# Nanobody substitutions at the interface with FlgA

The target is FlgA from Burkholderiaceae, a protein involved in forming the P-ring of the flagellar basal body. The site consists of several strands, a short loop joining two of them, and the C-terminal end of the sequence shown, which may be one domain of the protein.

Target sequence: MQGTYYVAARALSPGEVLTAADLVAHDGDLTQLPLAIITDPGQAVGGTSLVRVAAGLPLRQDMLRSASSVTIGQTVRVVAAGKGFTISSEGSVMNNAGPGQQVRVRLAAGQIVTAVVKDSGTVEIPL

Starting nanobody: QVKLEESGGGLVQAGGSLRLSCAASGRTSSIRVMGWFRQTPGKERELVAAIVVRVNFPHYADSVKGRFTISRDNAKSTVYLQMNSLKPEDTAVYYCAAYQKRDDRNYWGPGTQVTVSS

A model of the two together, with the target as the first chain:
Amino acid sequence: MQGTYYVAARALSPGEVLTAADLVAHDGDLTQLPLAIITDPGQAVGGTSLVRVAAGLPLRQDMLRSASSVTIGQTVRVVAAGKGFTISSEGSVMNNAGPGQQVRVRLAAGQIVTAVVKDSGTVEIPL
Amino acid sequence: QVKLEESGGGLVQAGGSLRLSCAASGRTSSIRVMGWFRQTPGKERELVAAIVVRVNFPHYADSVKGRFTISRDNAKSTVYLQMNSLKPEDTAVYYCAAYQKRDDRNYWGPGTQVTVSS
């Protein structure tokens, strides 16, 4: 499976915030790359490196905390939307997750729901 | 393809309670949201309460929070609206609505009148 992935343009230390200049696009066979490889620069830019990353190393999502991520204990807006229905409430995040990833959220009534991260403040229950 | 029928409306004194029911029939397996809207003469229809049926996730308009409770019978495509501490401003026609994912459209009931007297 051919596609674009991103490698570190330079060595990255834990705690560093990535910019677009820190990513280099490569084309290659994605099946030969580590799991959770970053294929969209939006998954990385603005994020924080969690580990030391050597220059040239393919970037993985588990190496970074995304700018649009949610973290355990964070209060988020939980939304569900249909035609004419706009439903929202607040909940507490139960696992760290980045955009597009699943997250478990405890609602005010105590129930736990599974949602998808939309951004750093919003998660969505798929209808 | 989905039919909704409300019941439980009527006349009640301020401070009183009513419980509305909405039964769905037809192709109900794809209903994802059910809820209640209300309309007074001269005003737009407004959302009162809704529930995401798969996860029992309720939502309330600010004007009814703490007074109204939406619930669903897990075994049926039926939702209830328990209306407590009713005020004259709650007087309206209450409509049940359902969002069906298969058709990507809303279905509506004919409405039931709730009248709250001073």

All structures are computed, and every statement about binding is a prediction drawn from the modeled interface, not a measurement. Residues are numbered sequentially along each chain, not by an antibody scheme.

In the starting model, binder V33, F37, L47, A50 and Y99 surround target F85. The binder's CDR2 lies against target I87 and nearby strand residues, while CDR3 reaches target K83 in the loop and L127 at the chain end.

1. The candidate with N56->G in CDR2 and N106->T in CDR3 scores level with the starting design, which is retained. Binder N56 makes a backbone hydrogen bond to target Q111, whereas glycine only grazes that residue. Threonine preserves the hydrogen bond from position 106 to the backbone of target K83. The separate effects of the substitutions are unresolved.

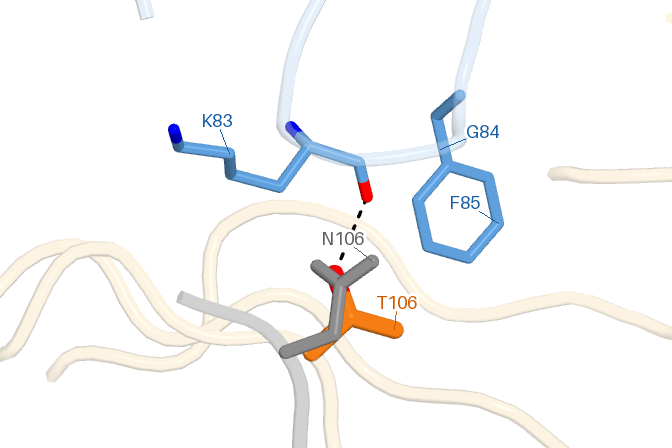
Binder N106->T beside target K83, G84 and F85, with the old side chain gray, the new one orange and target residues blue. These views use one predicted model apiece and draw its polar contacts as dashes; the discussion ignores those that don't recur across predictions.

2. Combining P58->T in CDR2 with N106->T gives a predicted gain, and both are carried forward. Neither residue at position 58 has a stable target contact, and T106 meets target K83 much as asparagine does. Elsewhere, binder A97 gains target F85 and binder Y99 gains target G82 and L127, while binder V52 leaves target I87. Removing proline may let the binder settle differently, but neither substitution can be credited alone.

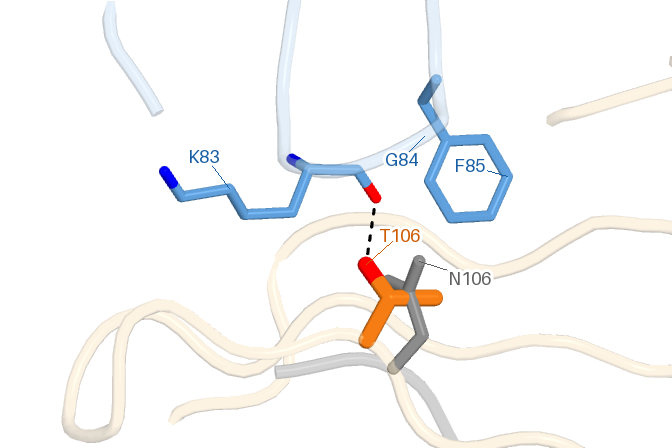
Binder N106->T with target K83, G84 and F85.

3. Y99->K in CDR3 scores far below the best design so far. Tyrosine spans target G82, K83, F85 and L127, but lysine reaches only G82 and F85. Hydrogen bonds from binder K101 and T106 to the target backbone also disappear. The ring probably braces this region in a way that a flexible, positive side chain near target K83 cannot.

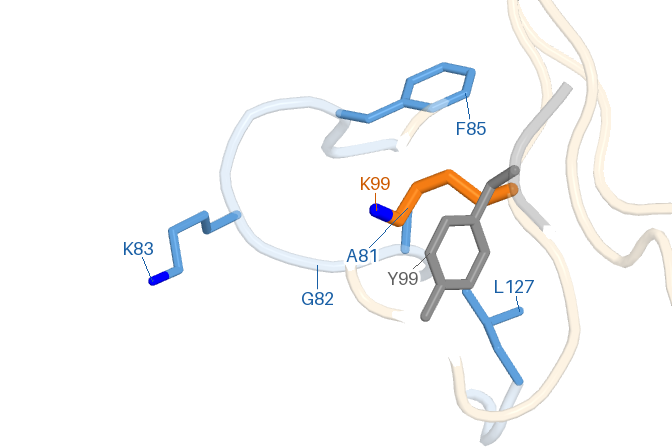
Binder Y99->K among target G82, K83, F85 and L127.

4. D104->W in CDR3 is computed to be unfavorable. Aspartate forms a salt bridge with target K83, while tryptophan merely rests against it, and binder L47 loses target F85. A large neutral ring seems a poor partner for this lysine.

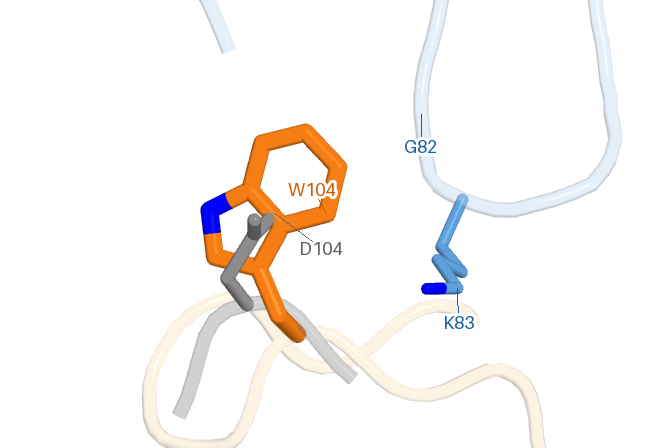
Binder D104->W near target G82 and K83.

5. H59->V in CDR2 leaves the prediction essentially unchanged and is not kept. Histidine contacts target I87 and hydrogen-bonds to the backbone of target S88. Valine cannot make that bond but lies against both residues, which may compensate.

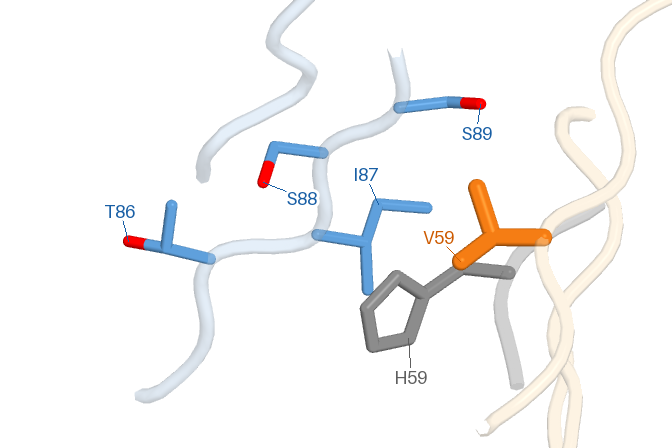
Binder H59->V along target T86, I87, S88 and S89.

6. Together, Y99->W and D104->Y produce a large predicted loss. The original CDR3 residues cover the target loop and pair with the charge of target K83. The model finds no reliable placement for the candidate, so there are no new contacts to interpret. Crowding by the larger rings is one possibility.

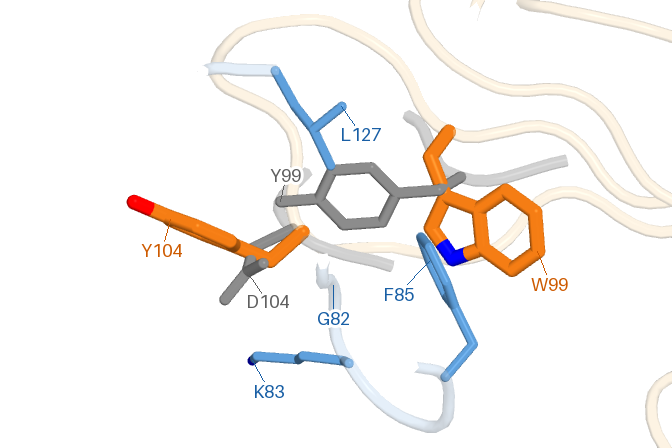
Binder Y99->W and D104->Y with target G82, K83, F85 and L127.

7. V33->A in CDR1 with A98->L in CDR3 is computed to be neutral, and neither is retained. Alanine keeps target F85 and L127 but loses I87, while position 98 stays marginal to target F85. Binder H59 loses its hydrogen bond as binder T106 engages target K83 and G84 more fully, so the changes may cancel.

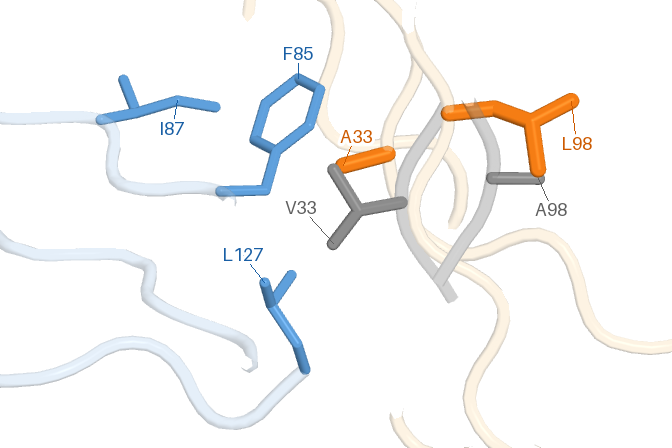
Binder V33->A and A98->L with target F85, I87 and L127.

8. The pair H59->W and A97->Y scores about even with the best design so far and is set aside. Tryptophan maintains the hydrogen bond to the backbone of target S88, and the CDR3 tyrosine adds one to that of target K83. However, binder F37, L47 and A50 all lose target F85, suggesting that Y97 contacts this ring at its neighbors' expense.

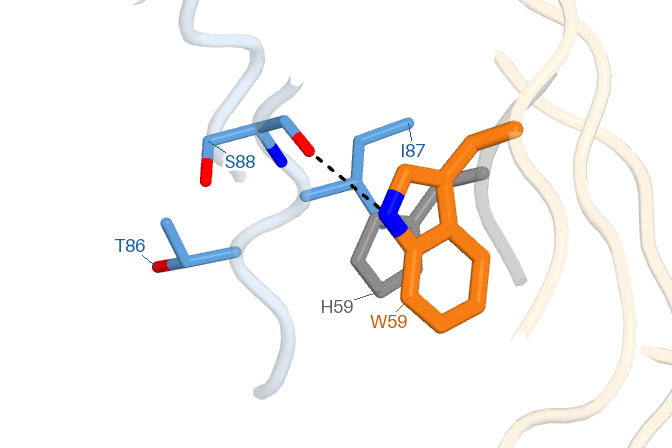
Binder H59->W beside target T86, I87 and S88.

9. With Y99->W alone, the nanobody is less likely to bind, by the model. Tryptophan retains target G82, F85 and L127 but not K83. Although binder D104 gains a hydrogen bond, binder L47 and A50 lose target F85, and binder R32 loses target L127. The position appears to need the shape of tyrosine, beyond simply an aromatic ring.

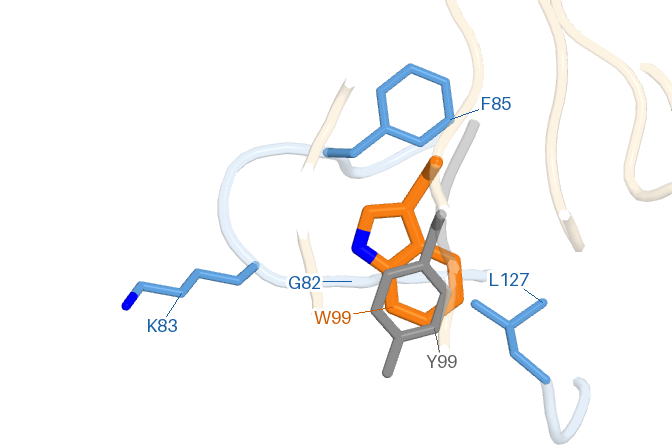
Binder Y99->W among target G82, K83, F85 and L127.

10. V52->L in CDR2 with D104->E yields a predicted loss. Leucine extends the contact at position 52 from target L127 to A80, I87 and I125. Glutamate, despite having the same charge as aspartate, loses the salt bridge to target K83, and binder F37, L47 and A50 separate from target F85. Either longer side chain could be responsible.

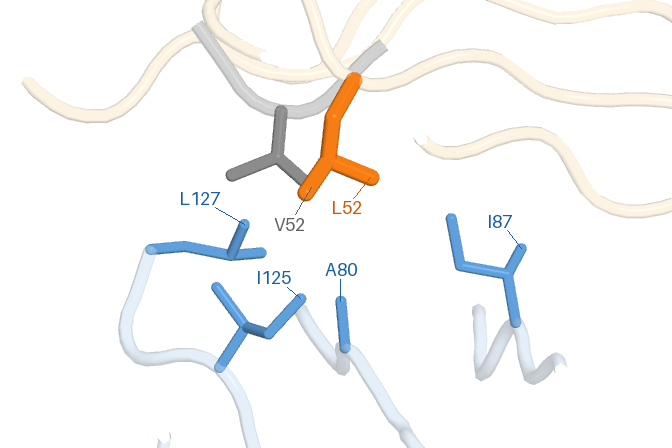
Binder V52->L with target A80, I87, I125 and L127.

11. A97->F in CDR3 brings no appreciable predicted change and is not adopted. Phenylalanine touches target F85, as alanine already does, while binder L47 and A50 lose that ring and binder D104 loses its salt bridge. Added bulk here seems only to redistribute contact.

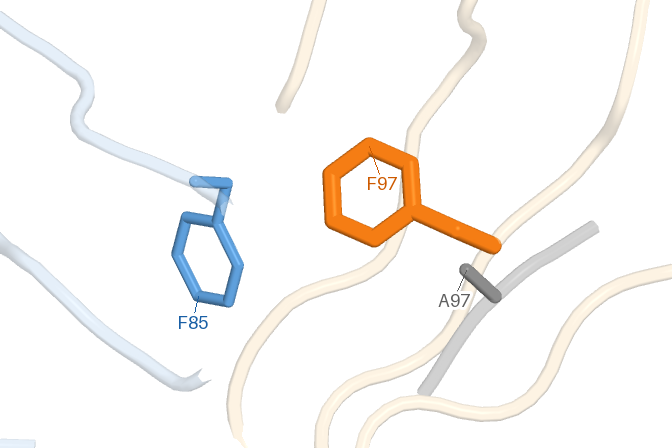
Binder A97->F next to target F85.

12. M34->F in CDR1 scores on a par with the best design so far, which stands. Both side chains only brush target F85 and no other contact shifts, consistent with a position peripheral to the interface.

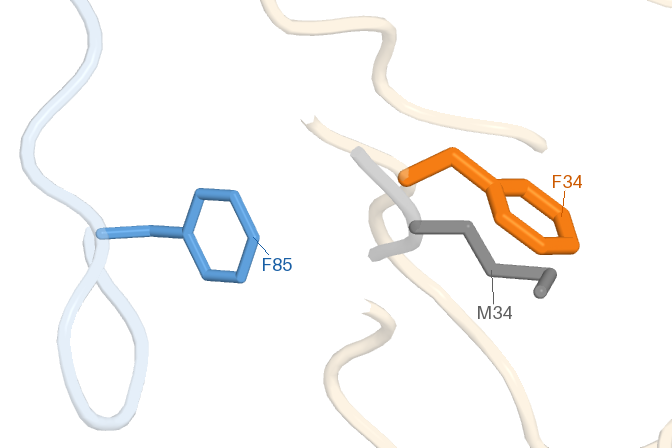
Binder M34->F with target F85.

13. V33->I in CDR1 is computed to be favorable and joins the best design so far. Valine contacts target F85, I87 and L127, whereas isoleucine here contacts F85 and L127. Binder V52 loses target L127, and the salt bridge from binder D104 lapses. The extra carbon may fill the hydrophobic space more snugly, but the contacts themselves do not explain the gain.

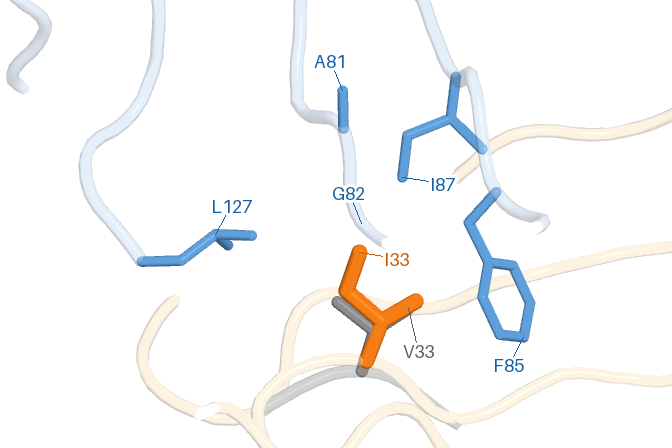
Binder V33->I among target F85, I87 and L127.

14. I33->Y scores far below the best design so far. Isoleucine sits against target F85 and L127, but with tyrosine the model cannot position the binder with any certainty. A rigid ring with a polar tip may be too large for this space.

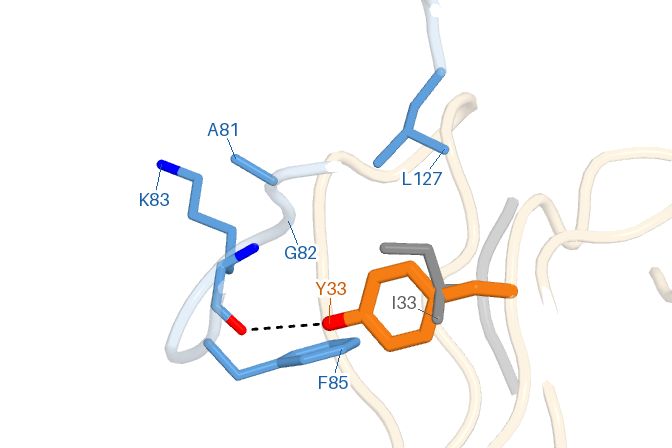
Binder I33->Y with target G82, K83, F85 and L127.

15. R32->K in CDR1 is neutral in the prediction, so arginine stays. Each side chain lies against target L127, suggesting that either long, positively charged residue serves.

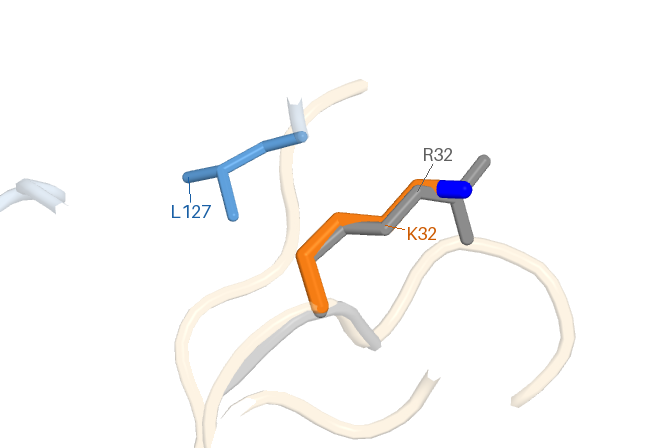
Binder R32->K beside target L127.

16. R54->A in CDR2 makes binding neither more nor less likely, by the model, and is not kept. Arginine only skims target P126 and L127, and alanine has no persistent contact, although binder V55 gains target V113. The long side chain apparently contributes little.

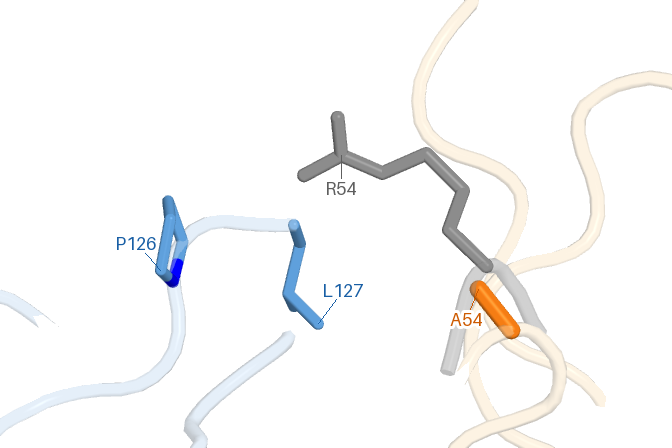
Binder R54->A near target P126 and L127.

17. F57->M in CDR2 scores above the best design so far and is carried forward. Methionine keeps target V78, S89, L107 and I125 while giving up A80, I87 and S88. Binder V55 trades target I125 for V113 and gains a backbone hydrogen bond to target Q111. A flexible hydrophobic chain may suit this patch by letting the neighboring backbone settle against the target strand.

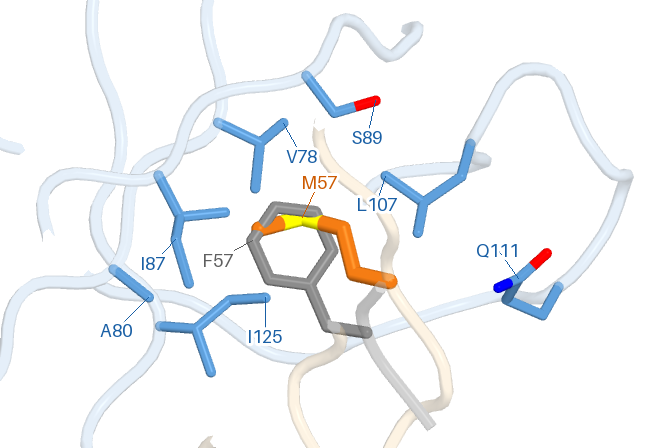
Binder F57->M among target V78, I87, S89, L107, Q111 and I125.

18. M34->R in CDR1 gives neither a predicted gain nor a loss, and methionine remains. Arginine, like methionine, makes only glancing contact with target F85, which may explain why even a new charge matters little at this interface.

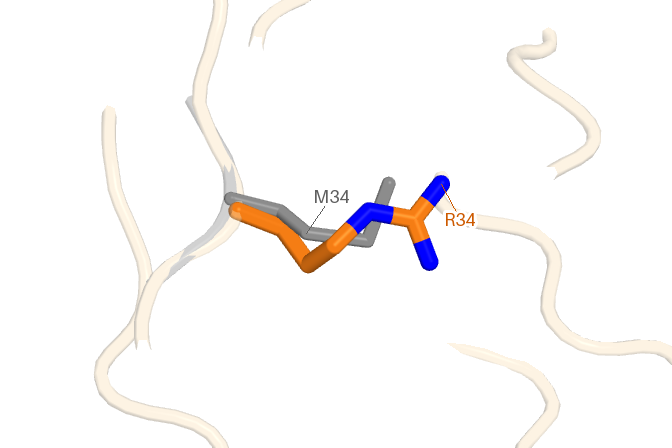
Binder M34->R, with no target residue near enough to be drawn.

The best design overall is candidate 17, which carries V33->I, F57->M, P58->T and N106->T. It scores far above the starting design, and its interface is predicted with moderate confidence.

Final nanobody: QVKLEESGGGLVQAGGSLRLSCAASGRTSSIRIMGWFRQTPGKERELVAAIVVRVNMTHYADSVKGRFTISRDNAKSTVYLQMNSLKPEDTAVYYCAAYQKRDDRTYWGPGTQVTVSS

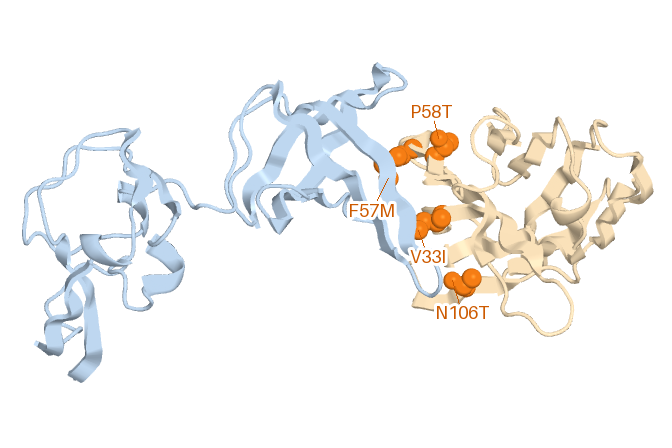
The whole final complex, with the target pale blue, the binder pale orange and side chains that differ from the start as orange spheres.

The predictions favor a closely fitted hydrophobic surface over target F85, I87 and L127. In the final model, binder I33 touches each of these, supported by binder F37, L47, A50 and A97 around target F85. Isoleucine is the best residue tried at binder position 33, and tyrosine is the best at 99, where it links the target loop to the chain end. At binder position 57, methionine is preferred to phenylalanine against target V78, L107 and I125.

Around this core, binder V55, N56, H59, K101 and T106 make hydrogen bonds involving backbone atoms, although those from N56 and H59 appear dispensable in the candidates tried. Threonines at binder positions 58 and 106 are favored as a pair. Aspartate is the safest choice at binder position 104, even though its salt bridge is absent from the final model. Binder positions 32, 34, 54, 59 and 97 tolerate the substitutions tried without predicted benefit. The predictions argue against tyrosine at 33, lysine or tryptophan at 99, and tryptophan at 104, and they give no reward for added bulk that costs existing contacts with target F85.